# A nanobody against a DUF3768 domain

The target was a DUF3768 domain-containing protein from Alphaproteobacteria, and the sequence used may represent only one domain of it. The site comprised a short strand and the loops and helices around it.

Target sequence: MDEDSVTKIRQLNDHARCNFADCQIVLTRAVQKLENLDCLFTQIQQFDVFTQANDPYGEHDFGSLRFAGETIFWKIDYYDLDRRNHSPDPSDPNVTARVLTIMLGEEY

Starting nanobody sequence: EVQLVESGGGLVQPGGSLRLSCTTSTSGGSIRHLGWYRQAPGKQRELVASIEDAGHPTYADSMKGRFTISRDNARNTVFLEMNNLTTEDTAVYYCNALVSPTSELVTLYWGQGTQVTVSS

Predicted starting complex, target first:
Amino acid sequence: MDEDSVTKIRQLNDHARCNFADCQIVLTRAVQKLENLDCLFTQIQQFDVFTQANDPYGEHDFGSLRFAGETIFWKIDYYDLDRRNHSPDPSDPNVTARVLTIMLGEEY
Amino acid sequence: EVQLVESGGGLVQPGGSLRLSCTTSTSGGSIRHLGWYRQAPGKQRELVASIEDAGHPTYADSMKGRFTISRDNARNTVFLEMNNLTTEDTAVYYCNALVSPTSELVTLYWGQGTQVTVSS
């Protein structure tokens, strides 16, 4: 994957996460039972702790944070438009369905 | 199928008031309204007010005292009463809700948004 494709993927992922837009947002049942979910969503939207260690390919597709005494993971997966297979090109939103999943760290 | 429909937006003068509503329909599953967000041009979508499952409301600091969130569970409707509006409140306002079908994952849905414009 060339550098232009990675940059486009990162921009699409940042857009999806920061705005909760142009993606399907899903929560595990354990996460949906937490109180103050809108506060959790704000923390995910404001997440900016990307390092070479936790984001080695620069896609901004995964992160970990602490909320309400829990470790929370969020991640973005790239599917084709039918959500049956991986996207044929994650840098092209016309062929990609993004799903942002919010889960407990222990569920990963 | 899930639909969230916002209404009540419009043009209002500074100092005015609006009442937004958001009604959710679903073909199956349970609905839990979470709150209201807004997005002004060139800005990120931001939380305005939220309401916990038990009914306790929370407001962004800049909205405290001016906005009131409430809900009518019998009608699957959540409301935002906005008072003493200023031009800084101009934005598209969105409601959101969690819908829990029979699967292990719970999906967050957004409405289409309703425009609020505060202008003299």
């Amino acid at each position: 994957m060339d550098e232009d494709s990675v940059t486009k993927i990162r921009q699409l992922n940042d857009h999806a996460r920061c705005n909760f837009a142009d993606c399907q947002i899903v929560l595990t049942r354990a996460v949906q039972k937490l109180e103050n979910l809108d506060c959790l969503f704000t923390q995910i939207q404001q997440f900016d702790v990307f390092t070479q260690a936790n984001d080695p390919y620069g896609e901004h597709d995964f992160g970990s944070l602490r909320f309400a005494g829990e470790t929370i993971f969020w991640k973005i997966d790239y599917y084709d438009l039918d959500r049956r297979n991986h996207s044929p090109d994650p840098s092209d939103p016309n062929v990609t369905a993004r799903v942002l999943t919010i889960m407990l760290g222990e569920e990963y | 199928e899930v639909q969230l429909v916002e209404s009540g937006g419009g043009l209002v003068q500074p100092g005015g008031s609006l009442r937004l509503s958001c009604t959710t329909s679903t073909s199956g599953g349970s609905i839990r309204h979470l709150g209201w967000y807004r997005q002004a041009p060139g800005k990120q979508r931001e939380l305005v007010a939220s309401i916990e499952d038990a009914g306790h409301p929370t407001y962004a600091d800049s909205m405290k005292g001016r906005f009131t969130i409430s809900r009518d569970n019998a009608r699957n409707t959540v409301f935002l009463e906005m008072n003493n509006l200023t031009t800084e409140d101009t934005a598209v306002y969105y409601c959101n809700a969690l819908v829990s079908p029979t699967s292990e994952l719970v999906t967050l849905y957004w409405g289409q948004g309703t425009q609020v414009t505060v202008s003299s």

The target strand ran from Q24 to L27, with F20 before it and R29, Q32, D38 and F41 in helices beyond it. The nanobody's CDR3 loop lay along this strand, its V106 and L108 forming backbone hydrogen bonds with target L27 and I25. Numbering is sequential along each chain and follows no antibody scheme.

All structures and binding effects described here were predicted by computation, and none was measured. Each design was made from the working design, the best one up to that point.

## The helical flank and the strand pairing

The first design carried R32K in CDR1, where the arginine had hydrogen-bonded to the backbone of target Q32. The modelled interaction got stronger, and this became the working design. The lysine only grazed Q32, but binder H33 and S50 gained hydrogen bonds to target D38, and binder R45 gained a backbone bond to target Q45. Binder L34 and L108 lost their packing against target F41. Releasing the arginine's bond may have let the nanobody settle toward D38.

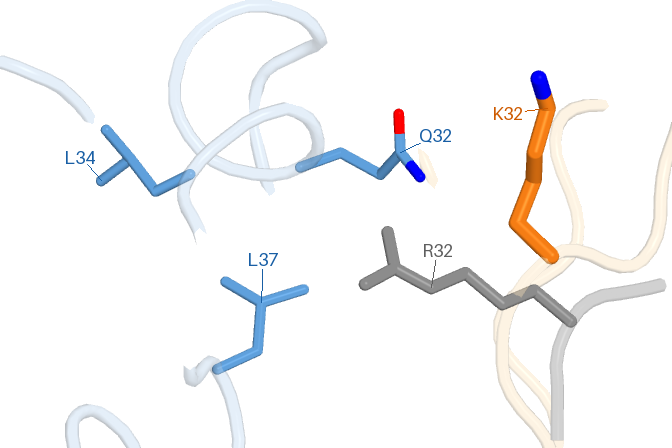
R32K is shown near target Q32, L34 and L37, with the old side chain gray, the new one orange and target residues blue. Dashes in these pictures mark polar contacts in a single prediction; a bond that most other predictions lack is treated as absent in the text.

S103V and L108I were tried together in CDR3. S103 had made a backbone hydrogen bond to target R29, while L108 had rested against target F20 and I25. The modelled interaction became much weaker, and both edits were dropped. The nanobody could not be placed reliably, so no contacts were available to explain the loss.

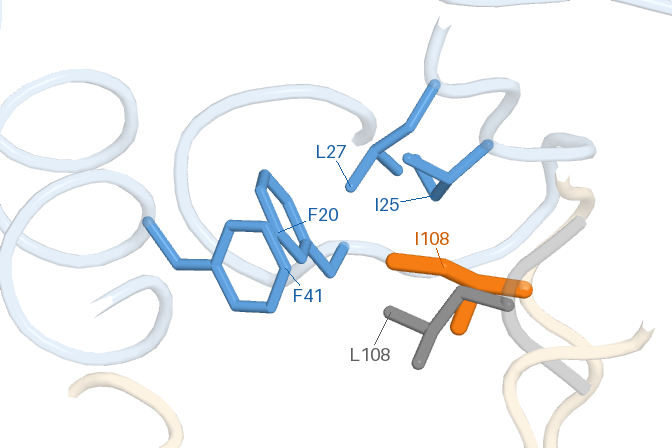
L108I is shown with target F20, I25, L27 and F41.

The next design paired S50T in CDR2 with L105S in CDR3. S50 had hydrogen-bonded to target D38, and L105 had covered target V26 and T28. A far weaker modelled interaction ruled the pair out. T50 touched D38 without bonding, and S105 hardly reached the strand. Binder H33 and Y37 also lost hydrogen bonds to D38, as did binder Q39 to target N19. Either the disrupted polar contacts or the lost hydrophobic cover could have been responsible.

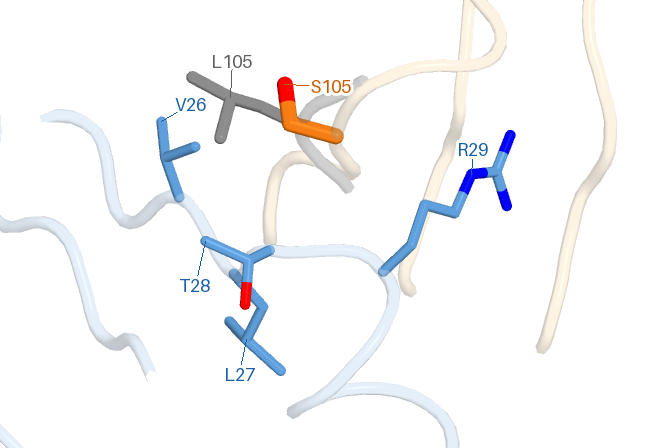
L105S appears beside target V26, L27, T28 and R29.

S50L and L105R replaced the same residues, the serine bonded to target D38 and the leucine lying over target V26 and T28. The modelled interaction weakened sharply, and neither edit was kept. No dependable binding geometry emerged. Leucine offers a carboxylate no side-chain hydrogen bond, and arginine would bring charge to a largely nonpolar contact, so both were plausible causes.

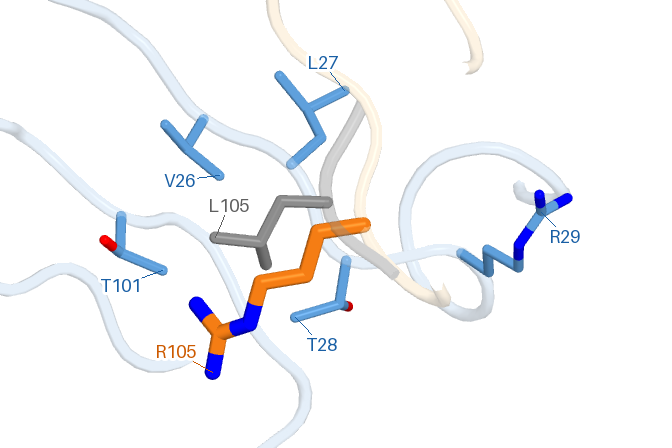
L105R is drawn with target V26 through R29 and T101.

H56K in CDR2 came with T107V in CDR3. H56 had no persistent contact with the target, whereas T107 had leaned on target Q24 and V26. This pair made the modelled interaction stronger and entered the working design. K56 likewise found no steady partner, and V107 lay against Q24. The contacts did not explain the gain, although valine's preference for strand conformations may have contributed.

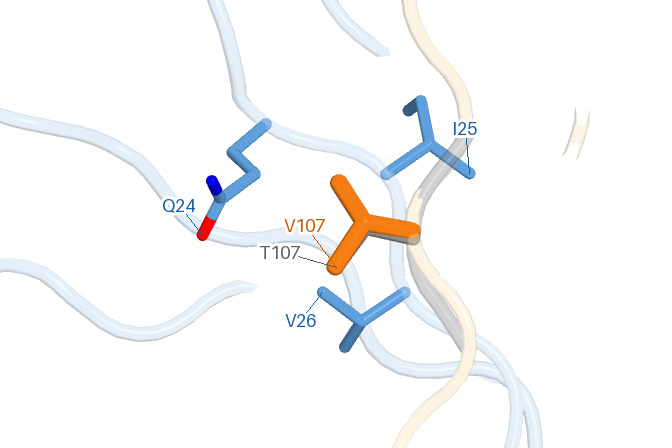
T107V is shown against target Q24, I25 and V26.

Another design combined S103D with L108Y. By then S103 only brushed target R29, while L108 still sat against target F20 and I25. The modelled interaction was much weaker, leaving the working design unchanged. The complex had no well-defined arrangement. Tyrosine may have been too bulky for the leucine's place, but its effect could not be separated from the aspartate's.

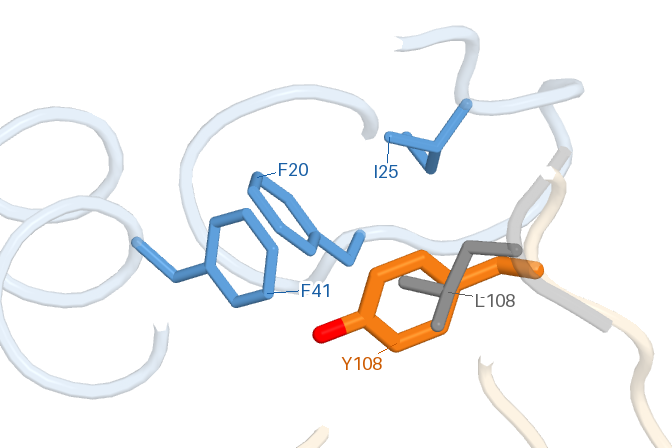
L108Y appears with target F20, I25 and F41.

## The CDR3 turn and its hydrophobic neighbours

T58N and E104G altered two residues on the margins. T58 in CDR2 had no lasting target contact, and E104 in CDR3 had skimmed target L27, T28 and R29. The modelled interaction grew stronger, and both edits were carried forward. G104 and binder T102 gained backbone hydrogen bonds to R29, binder L105 and V106 closed against L27, and N58 lightly touched target D38. Glycine's flexibility may have helped the turn fit around R29, though neither edit was tested alone.

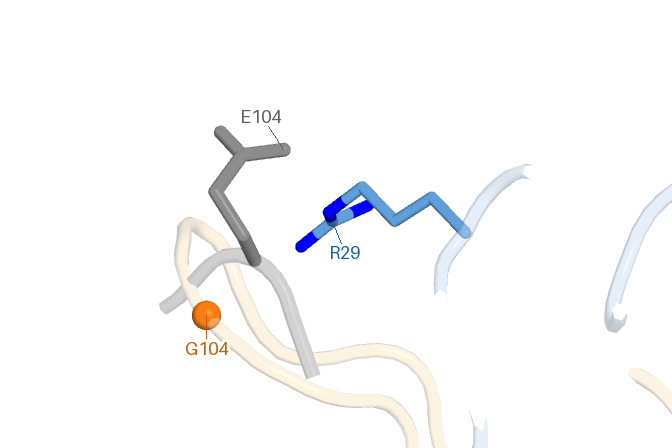
E104G is shown next to target R29.

L105I changed a leucine that now spanned target V26, L27 and T28. The modelled interaction got weaker, so leucine stayed. Isoleucine retained only the contact with V26. Since the two side chains are equal in size and similarly hydrophobic, shape was the likely cause: leucine branches farther from the backbone and apparently reached more of the strand.

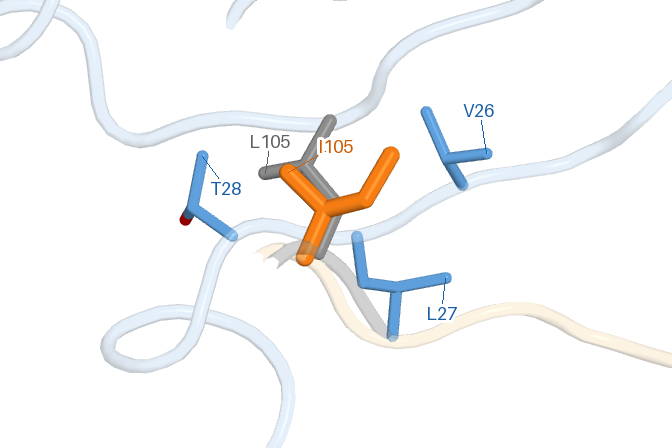
L105I is drawn beside target V26, L27 and T28.

L108N replaced the leucine that nestled against target F20 and I25 and paired with the backbone of I25. On its own, this edit made the modelled interaction far weaker, and it was discarded. No trustworthy placement of the nanobody remained. Asparagine has roughly leucine's outline but is polar, which suggested that this patch needed a hydrophobic partner.

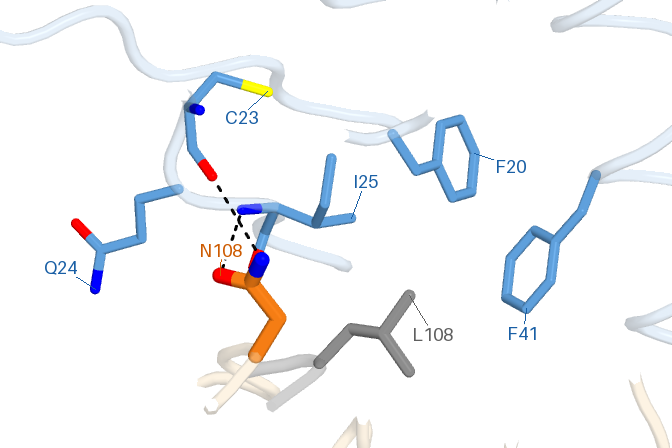
L108N appears among target F20, C23, Q24, I25 and F41.

T102D was combined with V106I. T102 had made a backbone hydrogen bond to target R29, and V106 had paired with target L27 while touching L27, R29 and Q32. The modelled interaction stayed about the same, and the pair was not adopted. I106 preserved the valine's contacts, while D102 made only glancing contact with R29. There seemed to be room for isoleucine's extra carbon.

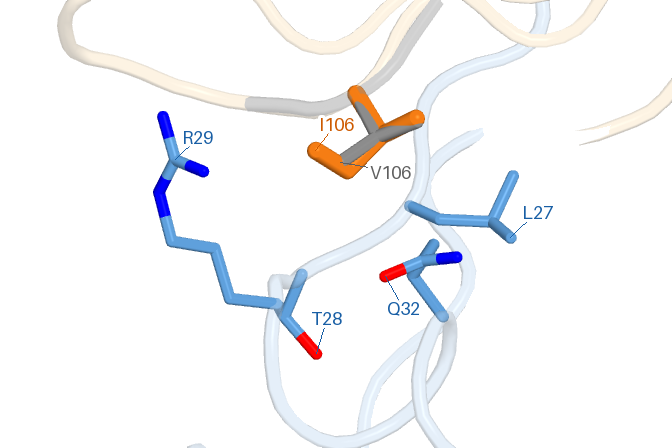
V106I is shown with target L27, T28, R29 and Q32.

T102Q alone replaced the threonine with its backbone bond to target R29. The strength of the modelled interaction hardly changed, and the working design stood. Q102 kept the bond, although binder L105 slipped off target L27. A contact made through the backbone probably depended little on which of these side chains was present.

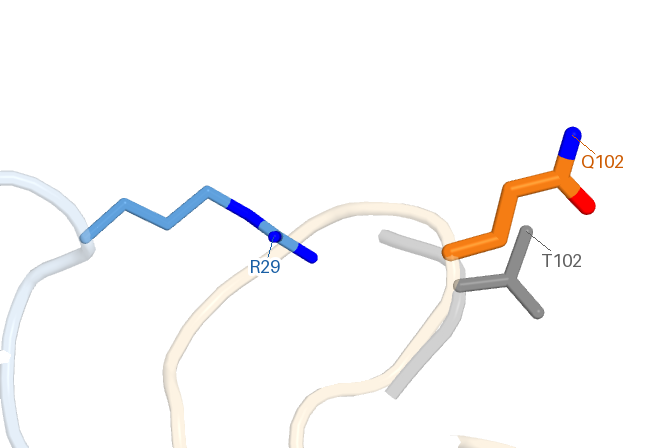
T102Q is drawn near target R29.

S100Q and V106R flanked the turn. S100 had hydrogen-bonded to target R29, and V106 had fitted against target L27, R29 and Q32. The modelled interaction became far weaker, and the edits were set aside. Both new residues hydrogen-bonded to Q32 and the pairing with L27 survived, but binder P101, T102 and G104 lost their backbone bonds to R29. The new bonds apparently could not replace the turn's hold on that arginine.

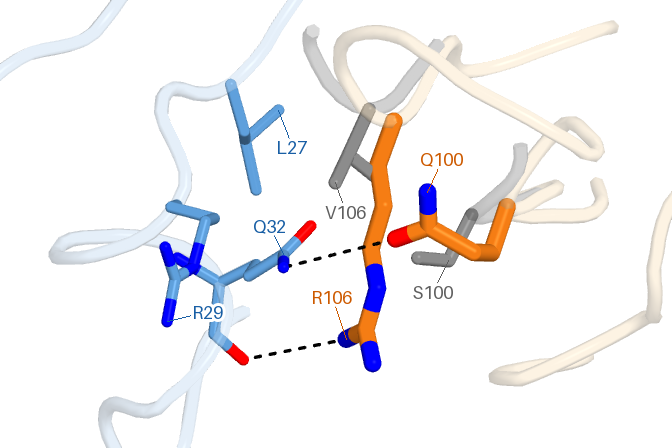
V106R and S100Q appear with target L27, R29 and Q32.

## Around target D38 and R29

S50N exchanged the CDR2 serine whose hydroxyl bonded to target D38. The result was a much weaker modelled interaction, and serine was retained. N50 still hydrogen-bonded to D38, but binder H33 no longer did. The H33 bond had also vanished in the design containing S50T, suggesting that larger side chains at position 50 crowded the groups sharing this carboxylate.

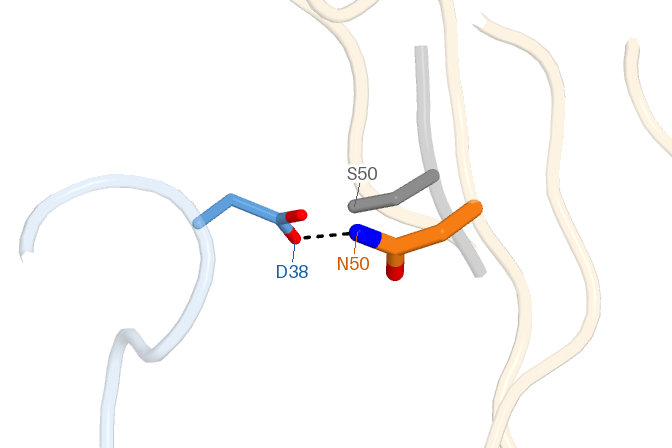
S50N is shown beside target D38.

T102Y and V106L returned to the threonine with a backbone bond to target R29 and the valine touching target L27, R29 and Q32. Together they weakened the modelled interaction greatly and were rejected. Y102 had no stable target contact, and L106 kept L27 and Q32 but lost R29. Binder S100 and P101 also lost their bonds to R29, so either edit may have displaced the turn.

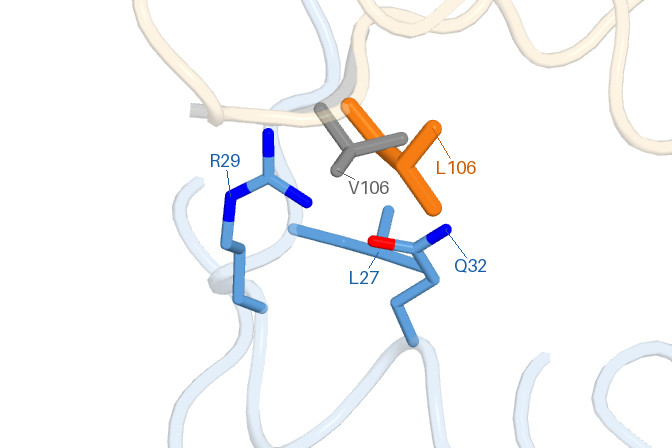
V106L is drawn with target L27, R29 and Q32.

V106Y and V107K changed adjacent valines, the first lying against target L27, R29 and Q32 and the second against target Q24. The modelled interaction came out far weaker, and both valines stayed. Y106 kept the old contacts and added hydrogen bonds to R29 and Q32, yet binder S100, P101 and T102 lost theirs to R29. K107 still touched Q24 but approached target R83. Disturbance of the turn and repulsion between positive charges were both possible costs.

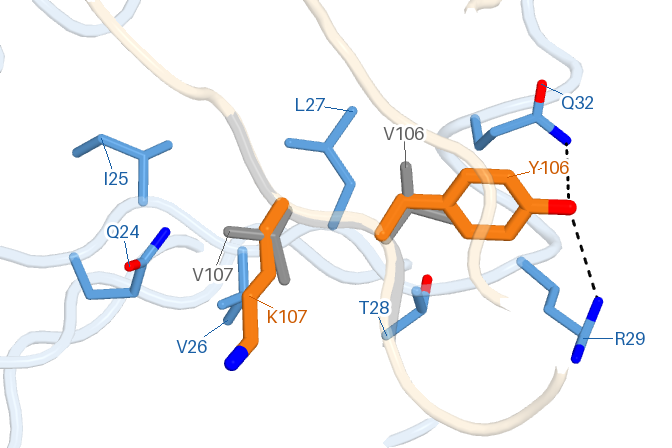
V106Y and V107K appear along target Q24 through R29 and Q32.

In CDR1, K32D was paired with H33F. K32 had rested on target Q32, and H33 had hydrogen-bonded to target D38. The modelled interaction was essentially unchanged, and neither edit was taken up. D32 still touched Q32, while F33 lay against target L37, D38 and F41. This new packing may have offset the loss of the histidine's bond, the loss of binder S100's bond to target R29, and the approach of binder E52 to the like-charged D38.

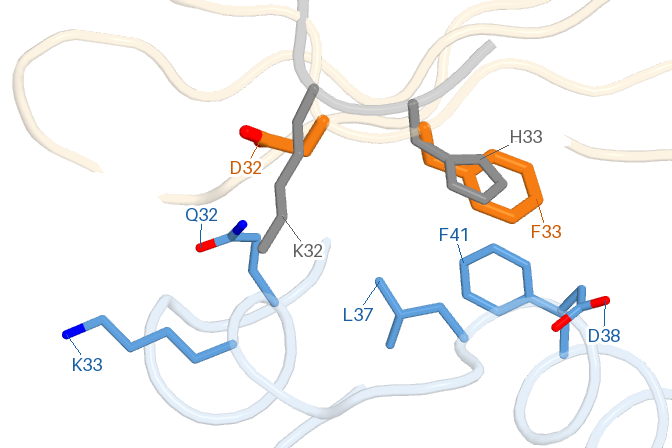
H33F and K32D are shown with target Q32, K33, L37, D38 and F41.

H33K and T102D replaced the histidine bonded to target D38 and the threonine with a backbone bond to target R29. The modelled interaction got stronger, and the pair joined the working design. Binder K33 formed a salt bridge with D38, binder N58 gained a hydrogen bond to the same residue, and D102 kept the backbone bond to R29. Charge pairing by the lysine was a plausible explanation, but H33K was never tested alone.

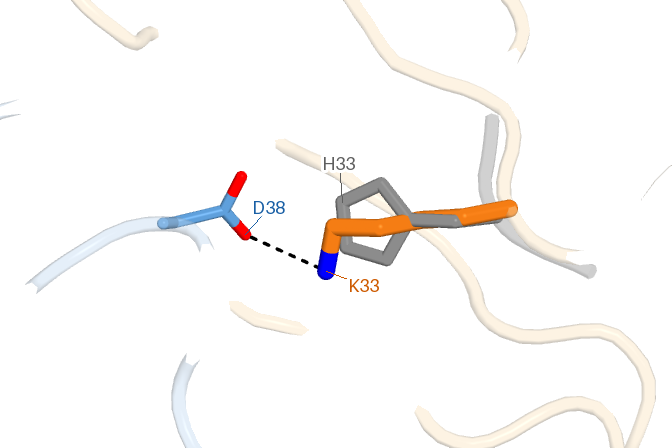
H33K is drawn beside target D38.

## The interface as a whole

That design was the best overall. It carried R32K, H33K, H56K, T58N, T102D, E104G and T107V. Its modelled interaction was far stronger than the starting nanobody's, and its interface was predicted with confidence.

Final nanobody sequence: EVQLVESGGGLVQPGGSLRLSCTTSTSGGSIKKLGWYRQAPGKQRELVASIEDAGKPNYADSMKGRFTISRDNARNTVFLEMNNLTTEDTAVYYCNALVSPDSGLVVLYWGQGTQVTVSS

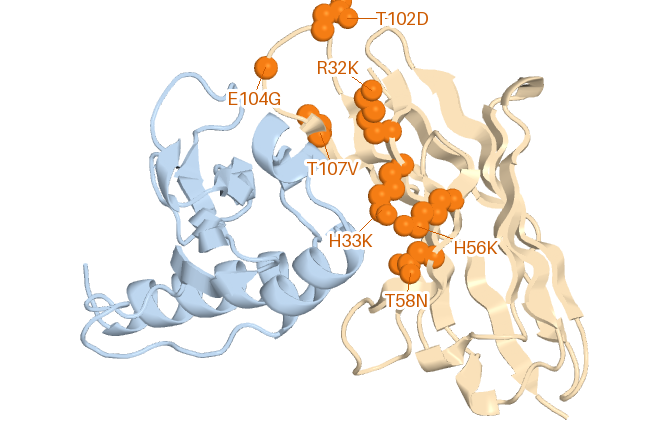
The whole final complex is shown with the target pale blue, the binder pale orange and the side chains that differ from the start as orange spheres.

Along the target strand, the predictions favored a hydrophobic CDR3 segment paired backbone to backbone with I25 and L27. This meant leucine at binder positions 105 and 108, valine or isoleucine at 106, and valine at 107, with binder L108 and W110 covering target F20. At target R29, they favored a turn spanning binder positions 100 to 104 that bonded mostly through its backbone, ended in glycine and tolerated threonine, glutamine or aspartate at 102. At target D38, they favored a cluster of hydrogen-bond donors: lysine at binder position 33, a small serine at 50 and asparagine at 58.

The predictions disfavored every design that replaced binder S50, L105 or L108, even conservatively, and those with leucine, arginine or tyrosine at 106, although many of these carried a second edit. They also argued against adding hydrogen bonds near target Q32 at the expense of the turn's backbone bonds to target R29.